Q: How does a helical binder grip a site made mostly of loops, where nonpolar patches are mixed with polar groups and charges? The target is a DUF2190 family protein from Rhodanobacteraceae, and its partner is a 90-residue minibinder.

Target: MSLQLRSSFDQIKTVQLTLAGATNAHVPVLQNGHLLIPTDYALANAINGFVYQSEISDAPKAAVAWSALDKLYWDNTAKVITNVATSNTLIGYALQDALSGDAITGLVAFNAFAA

Starting binder: GYLERFRRNMERLAEEALRDPAAVWDEVLREVDRALEEVREELARRGLLDEVKIEGYRRWVEEEKERAVKTPAYGSWFIRNIIVLIERIA

This is the structural model for those sequences.
Amino acid sequence: MSLQLRSSFDQIKTVQLTLAGATNAHVPVLQNGHLLIPTDYALANAINGFVYQSEISDAPKAAVAWSALDKLYWDNTAKVITNVATSNTLIGYALQDALSGDAITGLVAFNAFAA
Amino acid sequence: GYLERFRRNMERLAEEALRDPAAVWDEVLREVDRALEEVREELARRGLLDEVKIEGYRRWVEEEKERAVKTPAYGSWFIRNIIVLIERIA
């Protein structure tokens, strides 16, 4: 199961960037303190599109429970979304409750610039 | 065909990775190598082969091992995402 963009096309916000490492569609990357979601595969130093705002689902999730409207963060060490703020990057907020046993997220309002 | 077998095998490995992603990683790489060889041959027949991209995909998978084996939830999720990559380029 890969991360899904759930917003309508006209509400998905993207930017084109060239990053030093290879990037692949819907596998999040942390760049300069901002989580970005590539739209396609790109080799290192090639241009790619990156979603910075969208409703998303099915992202990798930490083993923690949360409530709708809780702030959510990216743990770049574990490569998961969590509700633990310490040492993690704010990426938006939950749109649904989640159980600690869930391995993937439900609906999340993702915004790379939520801070 | 080979994509359906690849998907089935990788889905099983993603499920096993929820318990121990390090234990399955060698088999994940073997499945990816097998699938990319099939994709290479198919794209070559269609005149669409880009050898640099094929090698880039293989390296992208290999380089993610360290992170993928650290966290079972991410490791499993990443293995499923490899399926999407391979199906997209085929």

A: In general, it has to cover nonpolar surface while compensating any polar groups it cuts off from water. All structures and outcomes here are computed, with no measurements behind them. Each mutant of the binder is compared with the working design, meaning the best so far.

Q: The binder's Y74, on helix 4, rests against target P60 and K79. Might Y74D be expected to bind more poorly?

A: Yes, poorer binding is expected. The mutant has no reliable placement on the target. A short, charged aspartate is probably a poor cover for a proline ring and a lysine's hydrocarbon stem.

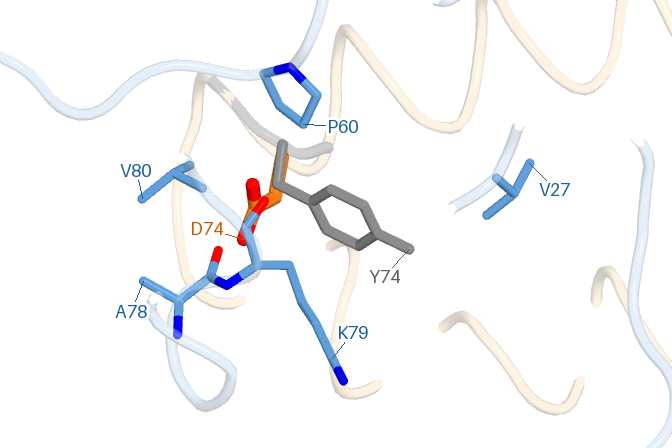
Y74D overlaid on the earlier pose near target P60 and K79, with the old side chain gray, the new one orange and target residues blue. Dashes in these pictures mark polar contacts in a single prediction; the text follows the consensus of the predictions, so the two can differ.

Q: The binder's A23, on helix 2, makes no lasting target contact. How does A23G stack up against the working design?

A: Roughly level in predicted binding, so alanine stays. Glycine makes no steady contact either, as suits a position away from the interface.

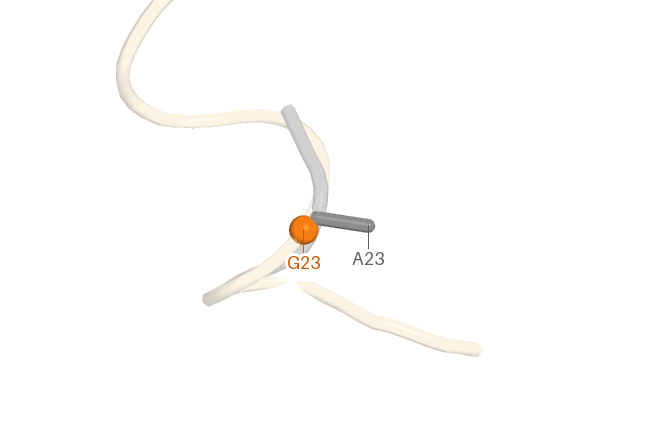
A23G, with no target residue near enough to draw.

Q: On binder helix 3, W60 lies against target N24 and V27. Which binds more strongly, W60H or the working design?

A: The working design is predicted to. Histidine yields no dependable pose. It may replace tryptophan's contacts poorly in this setting, though that doesn't establish a need for a large ring.

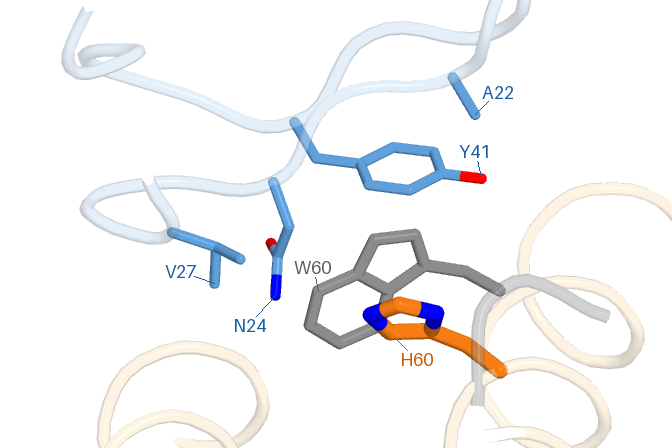
W60H beside target A22, N24, V27 and Y41.

Q: W77, on binder helix 4, touches target S2, L3, V27, P28 and P60 and hydrogen-bonds to the backbone of target D58. Does W77L bind more tightly or more loosely?

A: More loosely, by prediction, and its placement is uncertain. Leucine cannot donate the indole's hydrogen bond and is probably too small to span this largely nonpolar patch.

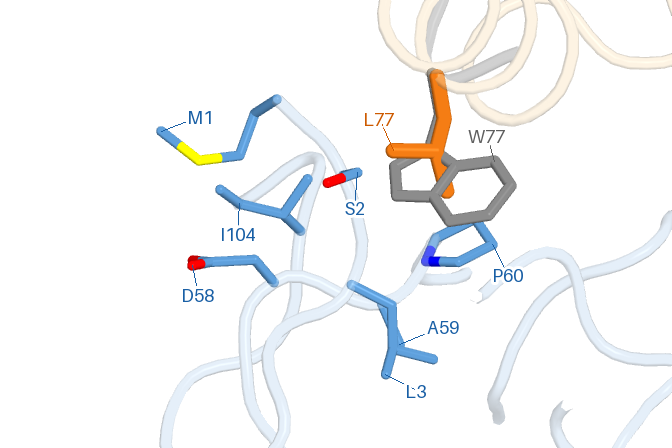
W77L overlaid on the earlier pose, near target S2, L3, D58 and P60.

Q: The binder's V52 grazes target L43, and its R80 leans on target M1. Does V52M/R80Y make it less sticky?

A: Yes, it is expected to be less sticky. No trustworthy pose emerges, and with both positions changed, neither mutation can take the blame alone.

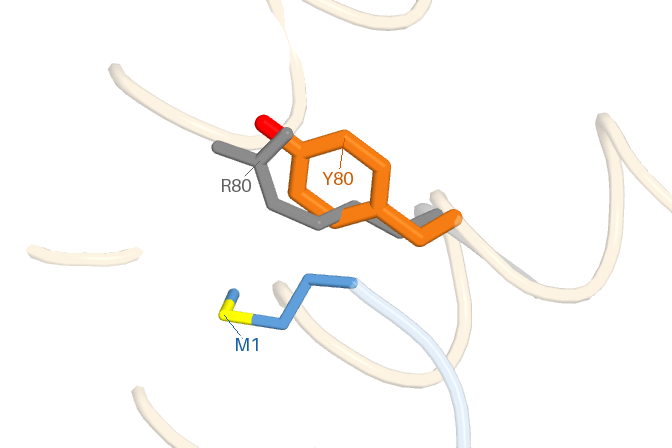
R80Y beside target M1.

Q: L85, on binder helix 4, only brushes target N24. Does L85I cost anything in binding?

A: No, predicted binding holds, and leucine stays. Isoleucine settles against target N24, binder F78 meets target V27, and binder N81 gains hydrogen bonds to target S2 and the A25 backbone. These additions bring no clear benefit.

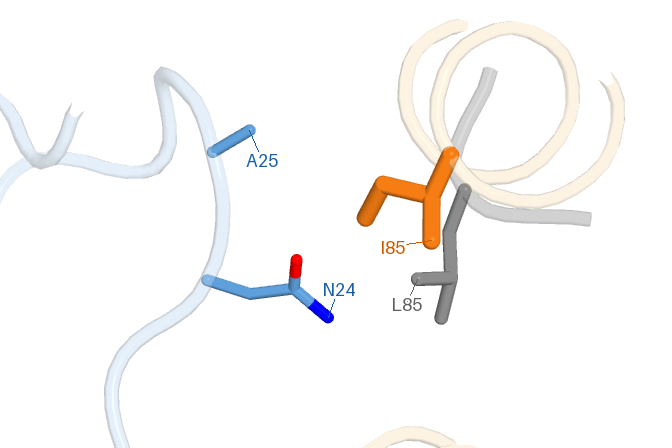
L85I beside target N24 and A25.

Q: Y57, on binder helix 3, sits against target Y41. Might Y57R bind more poorly?

A: Yes, weaker binding is predicted, with no convincing bound arrangement. A flexible, charged arginine presumably fits this spot less well than tyrosine's ring.

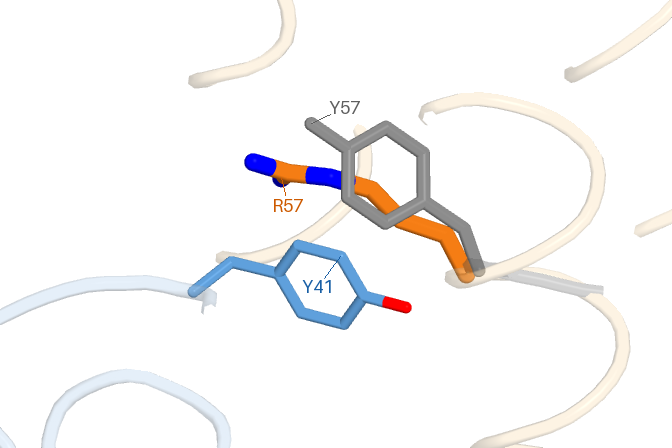
Y57R overlaid on the earlier pose, beside target Y41.

Q: Back at the binder's Y74, which covers target P60 and K79, how does Y74V compare with the working design?

A: It falls behind in predicted binding and cannot be placed reliably. Valine is nonpolar, so aspartate's charge was probably not the whole problem. Both mutations remove the ring.

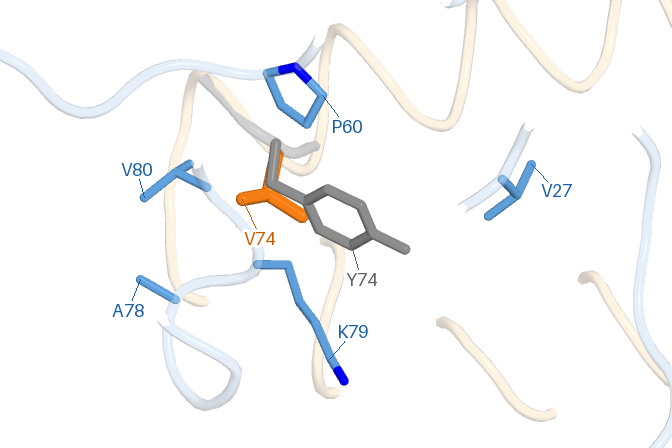
Y74V overlaid on the earlier pose, near target V27, P60 and K79.

Q: The binder still has L85, just skimming target N24. Which ranks as the stronger binder, L85N or the working design?

A: L85N is predicted to be far stronger and becomes the working design. Asparagine nestles against target N24 and A25 and hydrogen-bonds to the A25 backbone. Binder Y57 also reaches target N24, and a close approach of like charges between binder R67 and target K79 disappears.

Binder N81 gains the same hydrogen bonds as in L85I, so those alone don't explain the gain. The likelier cause is the new amide pairing with a loop's backbone, which neither leucine's nor isoleucine's side chain can do.

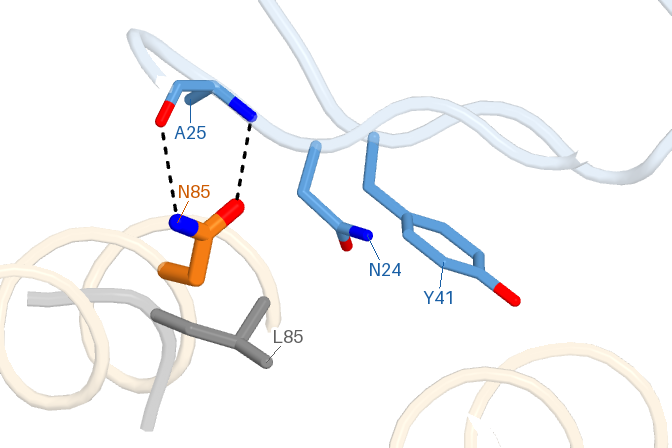
L85N beside target N24, A25 and Y41.

Q: The binder's Y57 now touches target N24 and Y41, and its backbone hydrogen-bonds to the latter. Is Y57V tighter or looser?

A: Far looser, as modelled. Valine still touches target Y41 but loses that hydrogen bond and the N24 contact. Binder N81 picks up target V27 while losing its bond to S2. Together with Y57R, this suggests that tyrosine's reach and flat shape both matter.

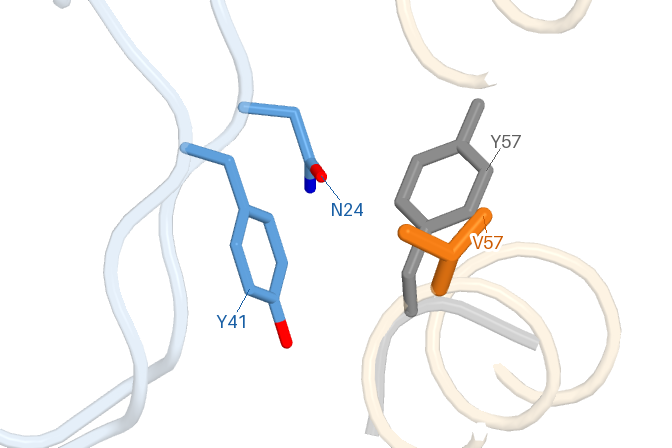
Y57V beside target N24 and Y41.

Q: K70, at the end of binder helix 3, hardly reaches target T77. Does K70Y make the binder less sticky?

A: No, it is predicted to be stickier, and the mutation is carried forward. Tyrosine lies against target T77 and A78, probably offering these small loop residues a broader, firmer surface than mobile lysine does.

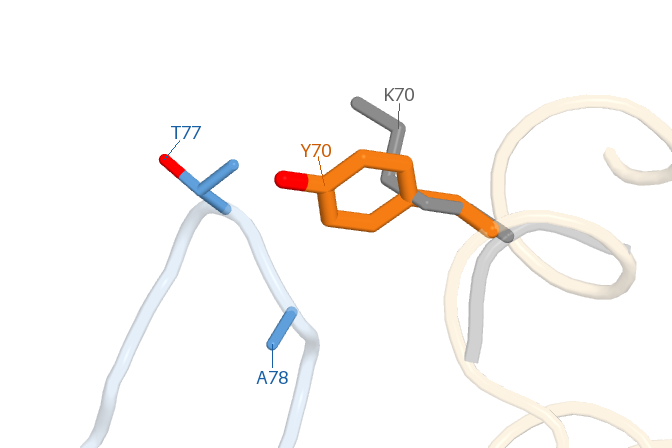
K70Y beside target T77 and A78.

Q: The binder's W60 contacts target N24 and V27, while its V84 only grazes target S2 and A25. Does W60Q/V84Y cost any binding?

A: No, it gains predicted binding, and both mutations join the working design. Glutamine touches target A22, while the new tyrosine covers target A25 and H26 and hydrogen-bonds to the histidine. Binder F78 meets target V27. Binder K53 loses its backbone hydrogen bond to target Y41, and binder W77 and R88 lose contact with target H26 and A25, respectively. Fuller coverage of that loop may outweigh the losses, but neither mutation can be credited alone.

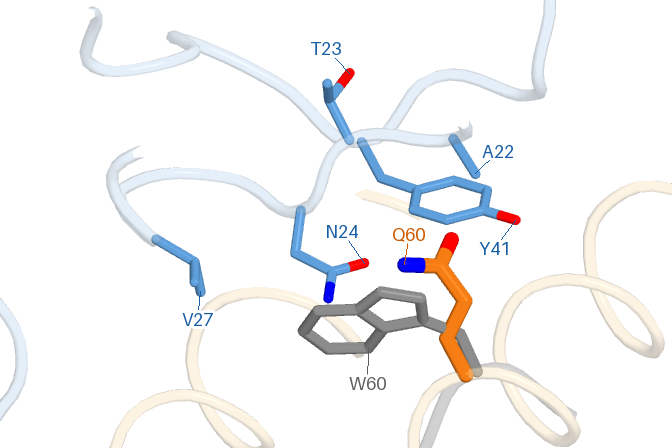
W60Q near target A22, N24, V27 and Y41.

Q: Now binder Q60 touches target A22, and binder Y70 covers target T77 and A78. Might Q60I/Y70E bind more poorly?

A: Yes, that is the prediction. Isoleucine touches target A22 and N24, but glutamate finds no steady partner. Binder K53 regains its bond to target Y41, while binder Y57 leaves target N24. Losing the ring at 70 is a plausible cause, though the two effects aren't separated.

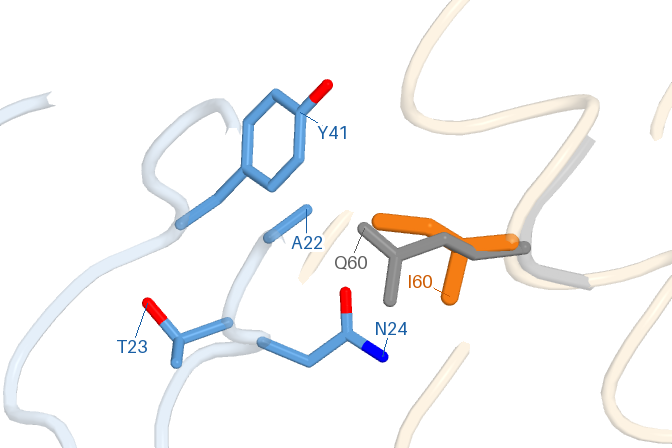
Q60I near target A22, T23, N24 and Y41.

Q: The binder's R80 rests on target M1. How does R80K measure up against the working design?

A: Far behind in computed binding. Lysine keeps the positive charge and still touches target M1, so the contacts don't explain the drop. Arginine's flat guanidinium group may matter.

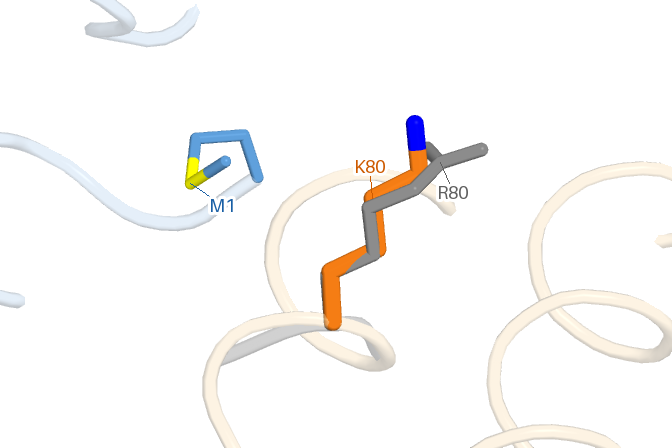
R80K beside target M1.

Q: Binder Y74 still lies over target P60 and K79. Between Y74L and the working design, which binds more strongly?

A: The working design, by a wide predicted margin. The mutant has no reliable pose. Even a sizeable aliphatic side chain fails to substitute, which strengthens the inference that this patch favors tyrosine's aromatic face.

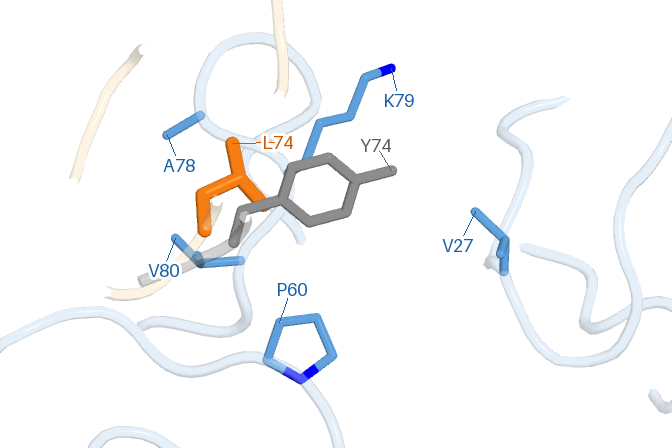
Y74L overlaid on the earlier pose, near target V27, P60 and K79.

Q: E11, on binder helix 1, has no persistent target contact. Does E11R tighten or loosen binding?

A: It is predicted to loosen it greatly, although arginine makes no steady contact either. Binder Y74 and R88 gain contacts with target V27 and D40, respectively, while binder Y57 leaves target N24, binder Q60 leaves target A22, and binder N81 loses its bond to target S2. Reversing the charge might disturb the helical bundle, but no direct contact accounts for this.

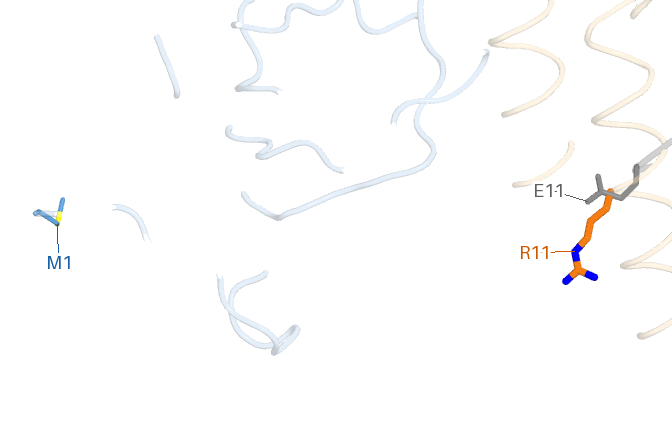
E11R with target M1.

Q: The binder's Q60 sits against target A22. Is there a binding cost to Q60Y?

A: No, modelled binding is about the same, so glutamine stays. Tyrosine contacts target N24 and Y41. Binder W77 reaches target H26, and binder N81 and N85 hydrogen-bond to target N24, but N85 loses its packing against target N24 and A25. Gains and losses may cancel.

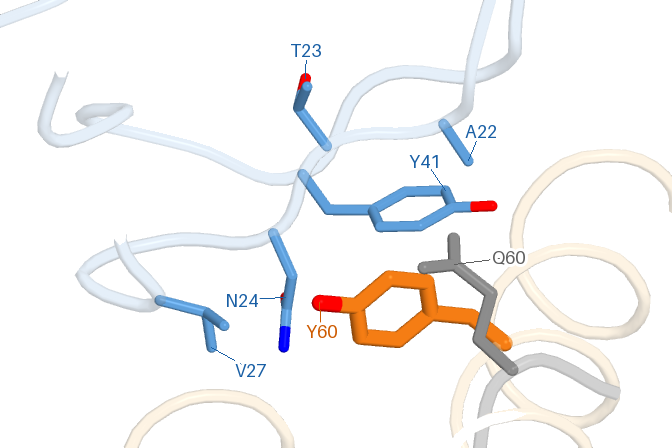
Q60Y near target A22, N24, V27 and Y41.

Q: Which design comes out best overall?

A: The one carrying W60Q/K70Y/V84Y/L85N. It is predicted to bind far better than the start, with a confidently modelled interface.

Final binder: GYLERFRRNMERLAEEALRDPAAVWDEVLREVDRALEEVREELARRGLLDEVKIEGYRRQVEEEKERAVYTPAYGSWFIRNIIYNIERIA

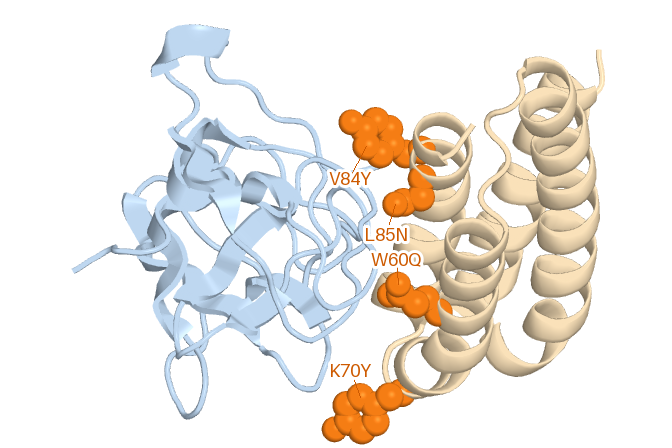
The whole final complex, with the target pale blue, the binder pale orange and side chains that differ from the start as orange spheres.

Q: What does this target want from a binder?

A: The predictions favor aromatic side chains on binder helices 3 and 4, spread over the target's loops: Y57 on target N24 and Y41, Y70 on target T77 and A78, Y74 on target P60 and K79, and W77 on target L3, V27 and P60. Binder Y84 on target A25 and H26 fits the pattern, though its support comes only from a paired mutation.

They also favor hydrogen bonds to the target's backbone, notably from a small amide at binder position 85 to target A25. Binder N81, W77 and T71 likewise bond to the backbone of target A25, D58 and A78, respectively, and binder R88 adds a salt bridge to target D40.

Binder position 60 accepts glutamine or tyrosine in the final setting, although histidine fares poorly in the starting one. The predictions argue against trading the binder's rings at 57, 74 and 77 for the aliphatic or charged residues tried. They also favor keeping its R80 and E11, since even a conservative swap, or a charge reversal outside the contact surface, can carry a large predicted cost.